Designing an antibody Fv against an N-acetyltransferase domain

The target is an N-acetyltransferase domain-containing protein, of which the sequence here may be only one domain. The site spans its first strand, the neighbouring loops and one face of a helix.

Target sequence: MDIEIRKMTLEDVESTIELCNICFEESTDIAFAKETFQKYSDDENHIYLVGLKGNKIVAHLKITIIPTIYGEMATYAILNHVCVHPDYRREHYGTHLLDAAMNICKGKNVHSVELWSKNFRTAAHALYKKYGFIPQDAAYFKKVLD

Starting Fv: VH: QVQLQQSGADLVRPGASVKLSCTASGFTLKDYDMHWVKQRPEQGLEWIGRIDPDKGSTKYAPKFQDKATLTADTSSNTAYLQLSSLTSEDTAVYYCGRGSNIDSWGQGTTLTVSS VL: DIVMTQSQKLMSTSVGDRVSITCKASQIVDIDLAWYQQKPGQSPKPLIYLANTRYTGVPDRFTGSGSGTDFTLTINNVQSDDLADYFCLQLQSDPYTFGAGTKLELK

Computed backbone of the complex, before any changes:
Amino acid sequence: MDIEIRKMTLEDVESTIELCNICFEESTDIAFAKETFQKYSDDENHIYLVGLKGNKIVAHLKITIIPTIYGEMATYAILNHVCVHPDYRREHYGTHLLDAAMNICKGKNVHSVELWSKNFRTAAHALYKKYGFIPQDAAYFKKVLD
Amino acid sequence: QVQLQQSGADLVRPGASVKLSCTASGFTLKDYDMHWVKQRPEQGLEWIGRIDPDKGSTKYAPKFQDKATLTADTSSNTAYLQLSSLTSEDTAVYYCGRGSNIDSWGQGTTLTVSS
Amino acid sequence: DIVMTQSQKLMSTSVGDRVSITCKASQIVDIDLAWYQQKPGQSPKPLIYLANTRYTGVPDRFTGSGSGTDFTLTINNVQSDDLADYFCLQLQSDPYTFGAGTKLELK
Repeated sequence: MDIEIRKMTLEDVESTIELCNICFEESTDIAFAKETFQKYSDDENHIYLVGLKGNKIVAHLKITIIPTIYGEMATYAILNHVCVHPDYRREHYGTHLLDAAMNICKGKNVHSVELWSKNFRTAAHALYKKYGFIPQDAAYFKKVLD
Repeated sequence: QVQLQQSGADLVRPGASVKLSCTASGFTLKDYDMHWVKQRPEQGLEWIGRIDPDKGSTKYAPKFQDKATLTADTSSNTAYLQLSSLTSEDTAVYYCGRGSNIDSWGQGTTLTVSS
Repeated sequence: DIVMTQSQKLMSTSVGDRVSITCKASQIVDIDLAWYQQKPGQSPKPLIYLANTRYTGVPDRFTGSGSGTDFTLTINNVQSDDLADYFCLQLQSDPYTFGAGTKLELK
């Protein structure tokens, strides 16, 4: 049976964070996550998707849509926290979640979709390449601000 | 195979109550939210509410808050819609539906309220 | 309550035509919009969810578009099997609310 895919609601946040904490070995505070989600819930450029088997959240990703004024960098999107629950990892769930994300992006006139994945996540890299993502020849730089 | 089998057509008098059933096969009822929808030719489709069969929690459209009661029996894999204080306005086809996106629908139950 | 308006109650078409059925929300529903097909004597059949995503088995001649408040279901190369009522549904907020429907019939 295929998973159901829909937008995350406030009621889903706790379960979604628990999934993300398992998948990425994170310890996100649930109260903080709910507050942040609710604060930005009206912003159509922040789209949180959940994949459900029955009422159980088993997959997740976030889409961030970034409008731009630059011709070569027309509106694009970034995917974050792409994950499937370890006990439910099947080839089709990751693909179904990505299909929904691509359809949403197409409907919002997004030109390209990008993601970042840590080097050790080789299974995720295989999914992205098979799906059609092209590894980019570019460096990634991060500066923490205080 | 996912199926929702609803109870048969019913003819009832005004003022009575009725309990419509929706039995699931091919999936476990407690794992899915269950919805009920009313359809009349002139009024179209109206969402009545939903129930989480595992927790028993319910949500109703305001119009149906005092009309409808949703229950579920996970041991029989059956969801129920109870309608009270029936009037001619309750004459309609009632559907049950599965999941957040209502991705599967029962065949419908025709309810006729007539004196 | 969010009101979903399908301004065209009846549309006449011919086999092979392209038709567009519109649905407008009274408030922003973003992409929480579904489309259903219903034939006489049958229950609604799911077509599209998340505004533009087809359910498995739905022909690709059915396309959904729009976001926010204005949505369109487009049927390319209409077939006789496509003659039915079509409803939109918003799932952004409770209560869920349906459009009044658009009936597609032959000229």

Residues are numbered sequentially along each chain, and those without a VH or VL label belong to the target. All structures and binding outcomes here come from prediction, not from experiment.

The starting design is our first lead. Its VH meets Glu4, Ile5, Arg6 and the turn at Gly54 and Asn55, while its VL covers Ile5 through Lys7 and reaches the helix at Asn103, Ile104 and Lys108.

We begin with VH Y32L and S100D. VH Tyr32, in CDR-H1, rests against Gly54, and VH Ser100, in CDR-H3, hydrogen bonds to Glu4 and Arg6. With both substitutions in place, the target is predicted to be engaged far worse than by the current lead. No reliable pose emerges. Aspartate may be repelled by Glu4 and leucine may cover the turn poorly, but the effects cannot be separated.

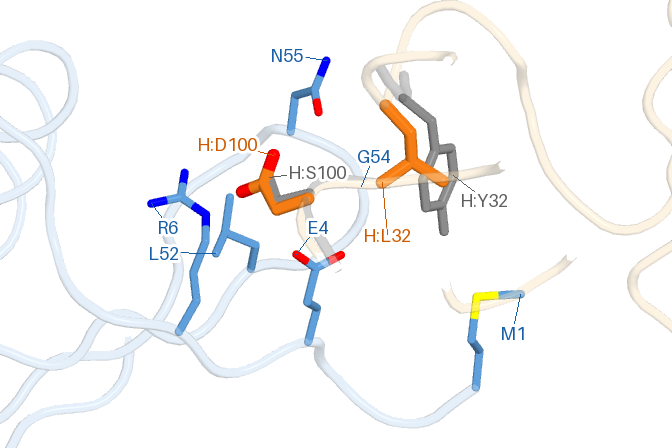
VH S100D and Y32L are laid onto the earlier pose near Glu4, Arg6 and Gly54, with old side chains gray, new ones orange and target residues blue. Each close-up shows one of several predicted models, with close polar atoms joined by dashes; only those that persist from model to model count as bonds in the text.

Next is VH N101S. This CDR-H3 asparagine lies against Glu4, bonds to it through its main chain, and also hydrogen bonds to the Ile5 backbone. Carrying N101S, the binder is expected to attach far less firmly. Its placement becomes uncertain, perhaps because serine is too short to reach the strand's backbone.

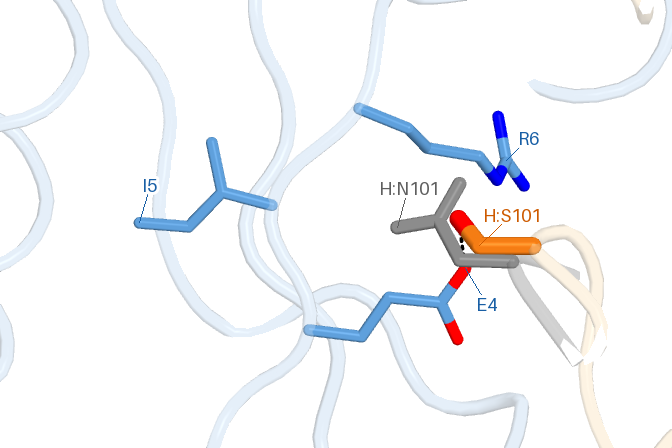
VH N101S is shown with Glu4, Ile5 and Arg6.

VH D31E alters a CDR-H1 residue that pairs with Asn55, backbone to backbone. Assuming the binder acquires it, the modelled complex is about as stable as before. Glutamate keeps the same bond, which plausibly makes little demand on the side chain. The lead is unchanged.

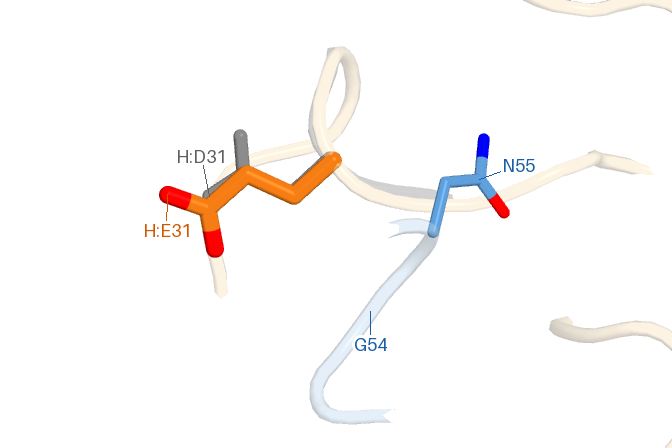
VH D31E is shown with Gly54 and Asn55.

VH S100T revisits the serine that bonds to Glu4 and Arg6. With it in place, the binder is predicted to underperform the current lead by a wide margin, and no dependable pose is found. Threonine keeps the hydroxyl and adds only a methyl group, which suggests little room here for branching or bulk.

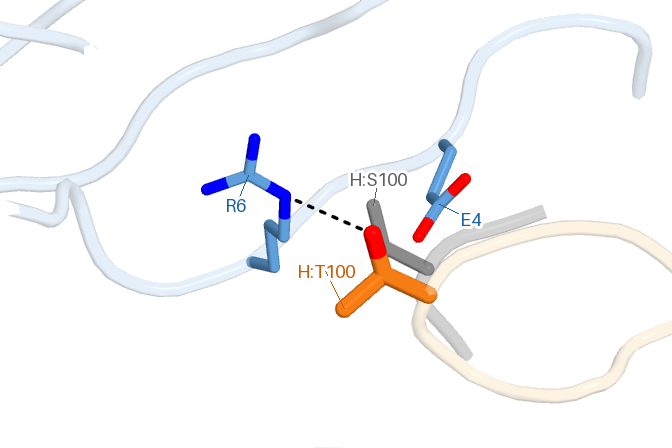
VH S100T is shown with Glu4 and Arg6.

The following candidate pairs VH D33N with VL Y49P. VH Asp33 hydrogen bonds to Asn55 through both backbone and side chain, and VL Tyr49, a framework residue, leans on Ile5. With this pair, predicted engagement is far worse, and the Fv finds no settled position. Proline removes the ring and could distort the framework strand, though the asparagine may also contribute.

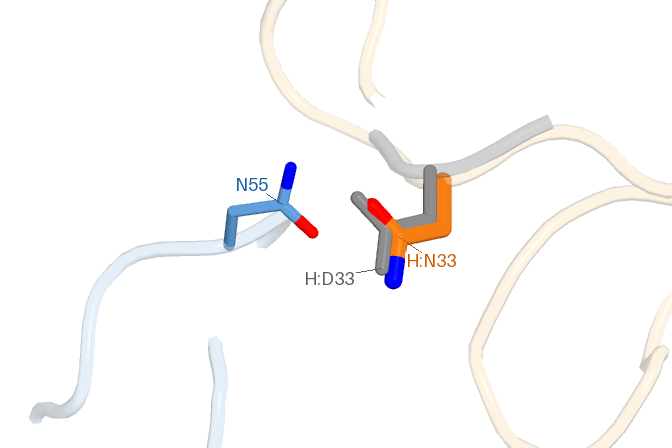
VH D33N is shown with Asn55.

VH Y32A trims the tyrosine that rests on Gly54 to a methyl group. Carrying it, the binder is expected to attach much less firmly, with no trustworthy pose. Glycine leaves the turn's backbone exposed, and a broad ring probably covers that surface as alanine cannot.

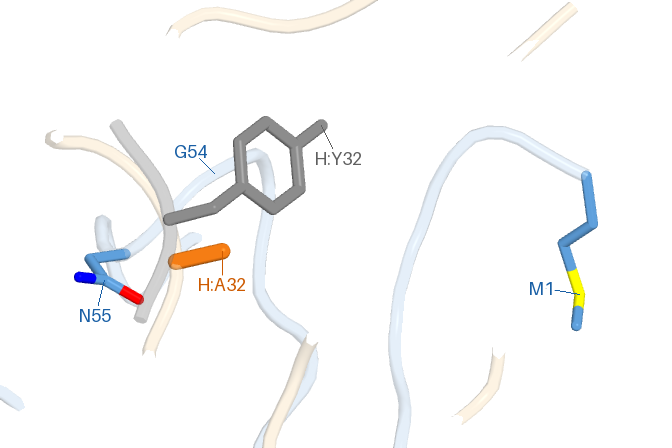
VH Y32A is shown with Met1, Gly54 and Asn55.

VH D31S returns to the backbone pairing with Asn55. Assuming the binder acquires it, the computed complex is roughly as stable as before. The bond survives, so neither length nor charge seems to matter much here. We keep the aspartate.

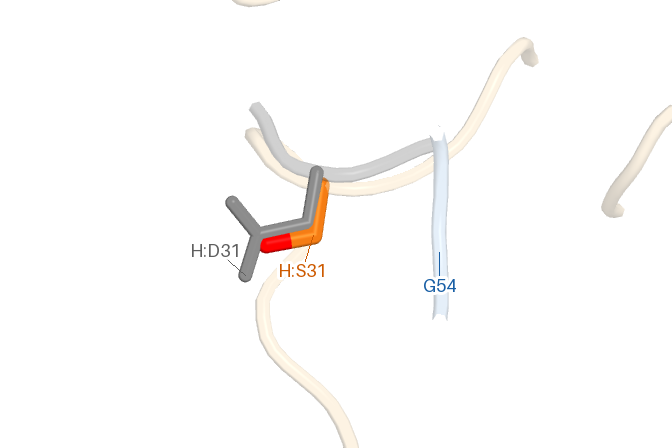
VH D31S is shown with Gly54.

Now consider VH Y32S with VL L50D. The tyrosine covers Gly54, and VL Leu50, in CDR-L2, sits against Ile5 and Arg6. With both in place, the binder is predicted to fall far short of the current lead. No convincing pose results. Losing the ring may suffice, as it does with alanine, and a charge beside nonpolar Ile5 could add to the cost.

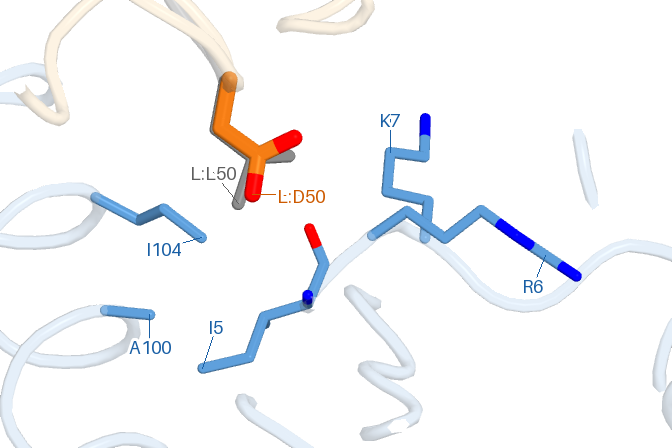
VL L50D is laid onto the earlier pose near Ile5, Arg6 and Ile104.

VH R98W and N101K both fall in CDR-H3. VH Arg98 has no steady target contact, while VH Asn101 touches Glu4 and Ile5. With these substitutions, the target is engaged far worse in the prediction, and the pose is unresolved. Lysine, like serine, lacks the amide that reaches Ile5, and tryptophan might reshape the loop. Either could be responsible.

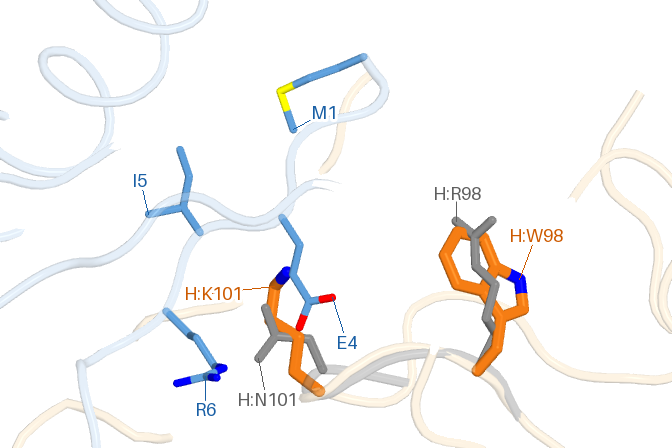
VH N101K and R98W are shown with Glu4, Ile5 and Arg6.

Another candidate combines VL D30L, D32E and T53Y. In CDR-L1, VL Asp30 forms salt bridges with Lys7 and Lys108, despite lying near Glu44, and VL Asp32 pairs with Lys7. VL Thr53 hydrogen bonds to Asn103. Carrying all three, the binder is expected to attach far less firmly. The model cannot place it with confidence. Losing an acid beside the lysines is a plausible cause, but the larger side chains at the other positions may also fit badly.

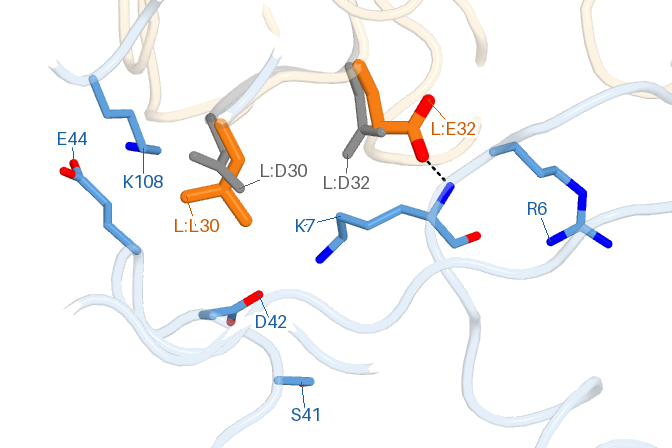
VL D30L and D32E are shown with Lys7, Glu44 and Lys108.

VH D103R changes a CDR-H3 aspartate that sits close to the similarly charged Glu4. Assuming the binder acquires it, the complex is predicted to be more stable. The arginine only grazes Met1, while VH Ser100 loses its side-chain bond to Glu4 and VH Asn101 no longer packs against that residue. The gain therefore probably comes from relieving repulsion. This candidate becomes the current lead.

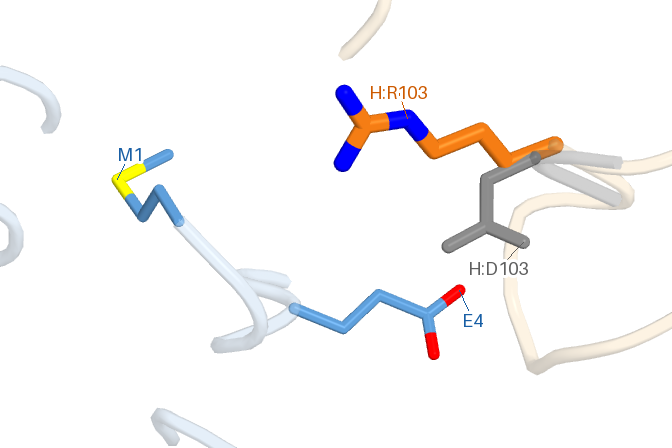
VH D103R is shown with Met1 and Glu4.

To it we add VH D33T, VH G99Y and VL Y96R. VH Asp33 bonds to Asn55, VH Gly99 in CDR-H3 just brushes Glu4, and VL Tyr96 makes no lasting target contact. With these in place, the binder is predicted to outperform the current lead, and all three are carried forward.

The threonine preserves the Asn55 bonds, and VL Arg96 stays clear of the target. The new tyrosine lies against Glu4 and Gly54 and hydrogen bonds to the backbones of Asp2, Leu52 and Gly54. VH Arg103 now bonds to the Ile3 backbone, although VH Ser100 lets go of Arg6 and VH Asn101 of Ile5. The tyrosine, apparently filling space that glycine left empty, is the likeliest contributor, but this candidate does not isolate it.

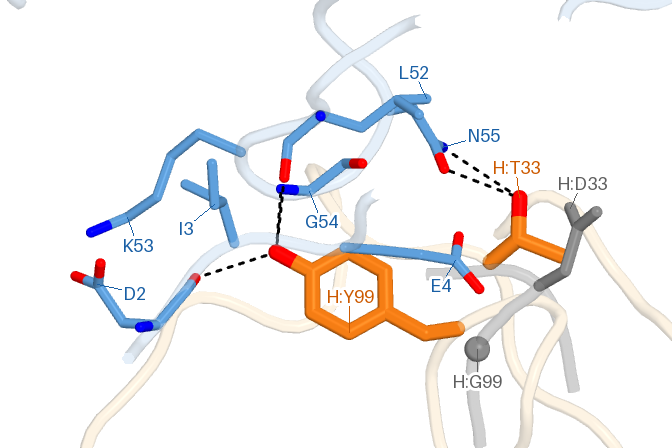
VH G99Y and D33T are shown with Asp2, Glu4, Leu52, Gly54 and Asn55.

Next come VH M34I and VL Q92R, in CDR-H1 and CDR-L3, where neither original residue steadily touches the target. With both, predicted engagement is better, and the candidate takes over as the current lead. The arginine forms a salt bridge with Asp42 and hydrogen bonds to the Ser41 backbone, which may outweigh its closeness to positive Lys7. The isoleucine makes no steady contact, though an indirect effect remains possible.

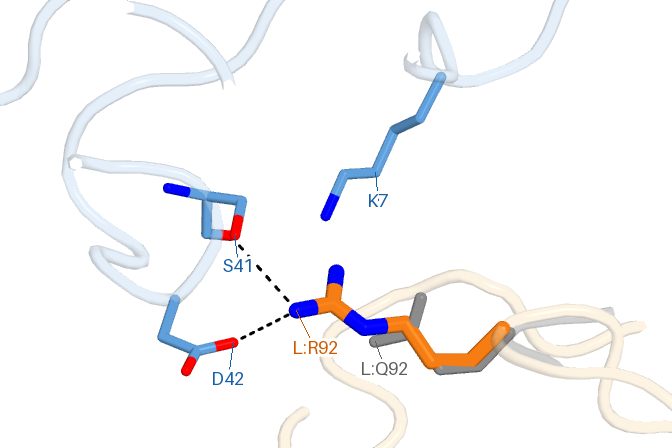
VL Q92R is shown with Lys7, Ser41 and Asp42.

VH Y99S and R103N replace the tyrosine lodged by Glu4 and Gly54 and the arginine bonded to Ile3. Carrying them, the binder is expected to attach less firmly, so neither is kept. Both new residues merely skim Glu4, and VH Asn101 packs against it again. Shorter side chains presumably cannot reach the target's backbone, though we cannot apportion the loss.

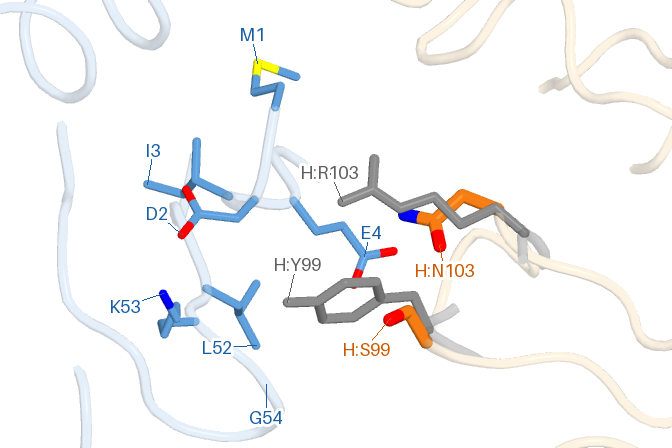
VH Y99S and R103N are shown with Asp2, Ile3, Glu4, Leu52 and Gly54.

The best design thus carries VH D33T, M34I, G99Y and D103R with VL Q92R and Y96R. It is predicted to bind far better than the start, through a confidently modelled interface.

Final Fv: VH: QVQLQQSGADLVRPGASVKLSCTASGFTLKDYTIHWVKQRPEQGLEWIGRIDPDKGSTKYAPKFQDKATLTADTSSNTAYLQLSSLTSEDTAVYYCGRYSNIRSWGQGTTLTVSS VL: DIVMTQSQKLMSTSVGDRVSITCKASQIVDIDLAWYQQKPGQSPKPLIYLANTRYTGVPDRFTGSGSGTDFTLTINNVQSDDLADYFCLQLRSDPRTFGAGTKLELK

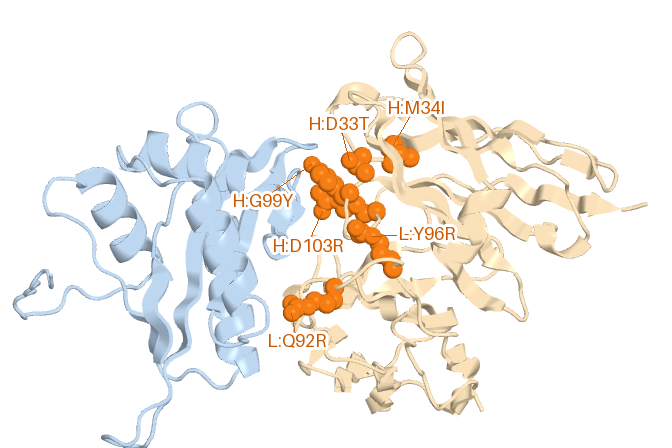
The final complex is shown with the target pale blue, the binder pale orange and side chains that differ from the start as orange spheres.

What does this target want? Around Glu4 and the Gly54 turn, the predictions favor tyrosine at VH 32 and 99, a small serine at VH 100, asparagine at VH 101, and arginine over aspartate at VH 103. Asn55 accepts aspartate or threonine at VH 33, and VH 31 is permissive. In VL, the favored design keeps acids at 30 and 32 for the lysines, nonpolar packing at 31, 49 and 50, polar groups at 52 and 53 for Asn103, and arginine at 92 for Asp42, although none of these is tested alone. The predictions argue against placing negative charge near Glu4, enlarging VH Ser100, or shrinking the side chains that cover the turn and reach the strand's backbone.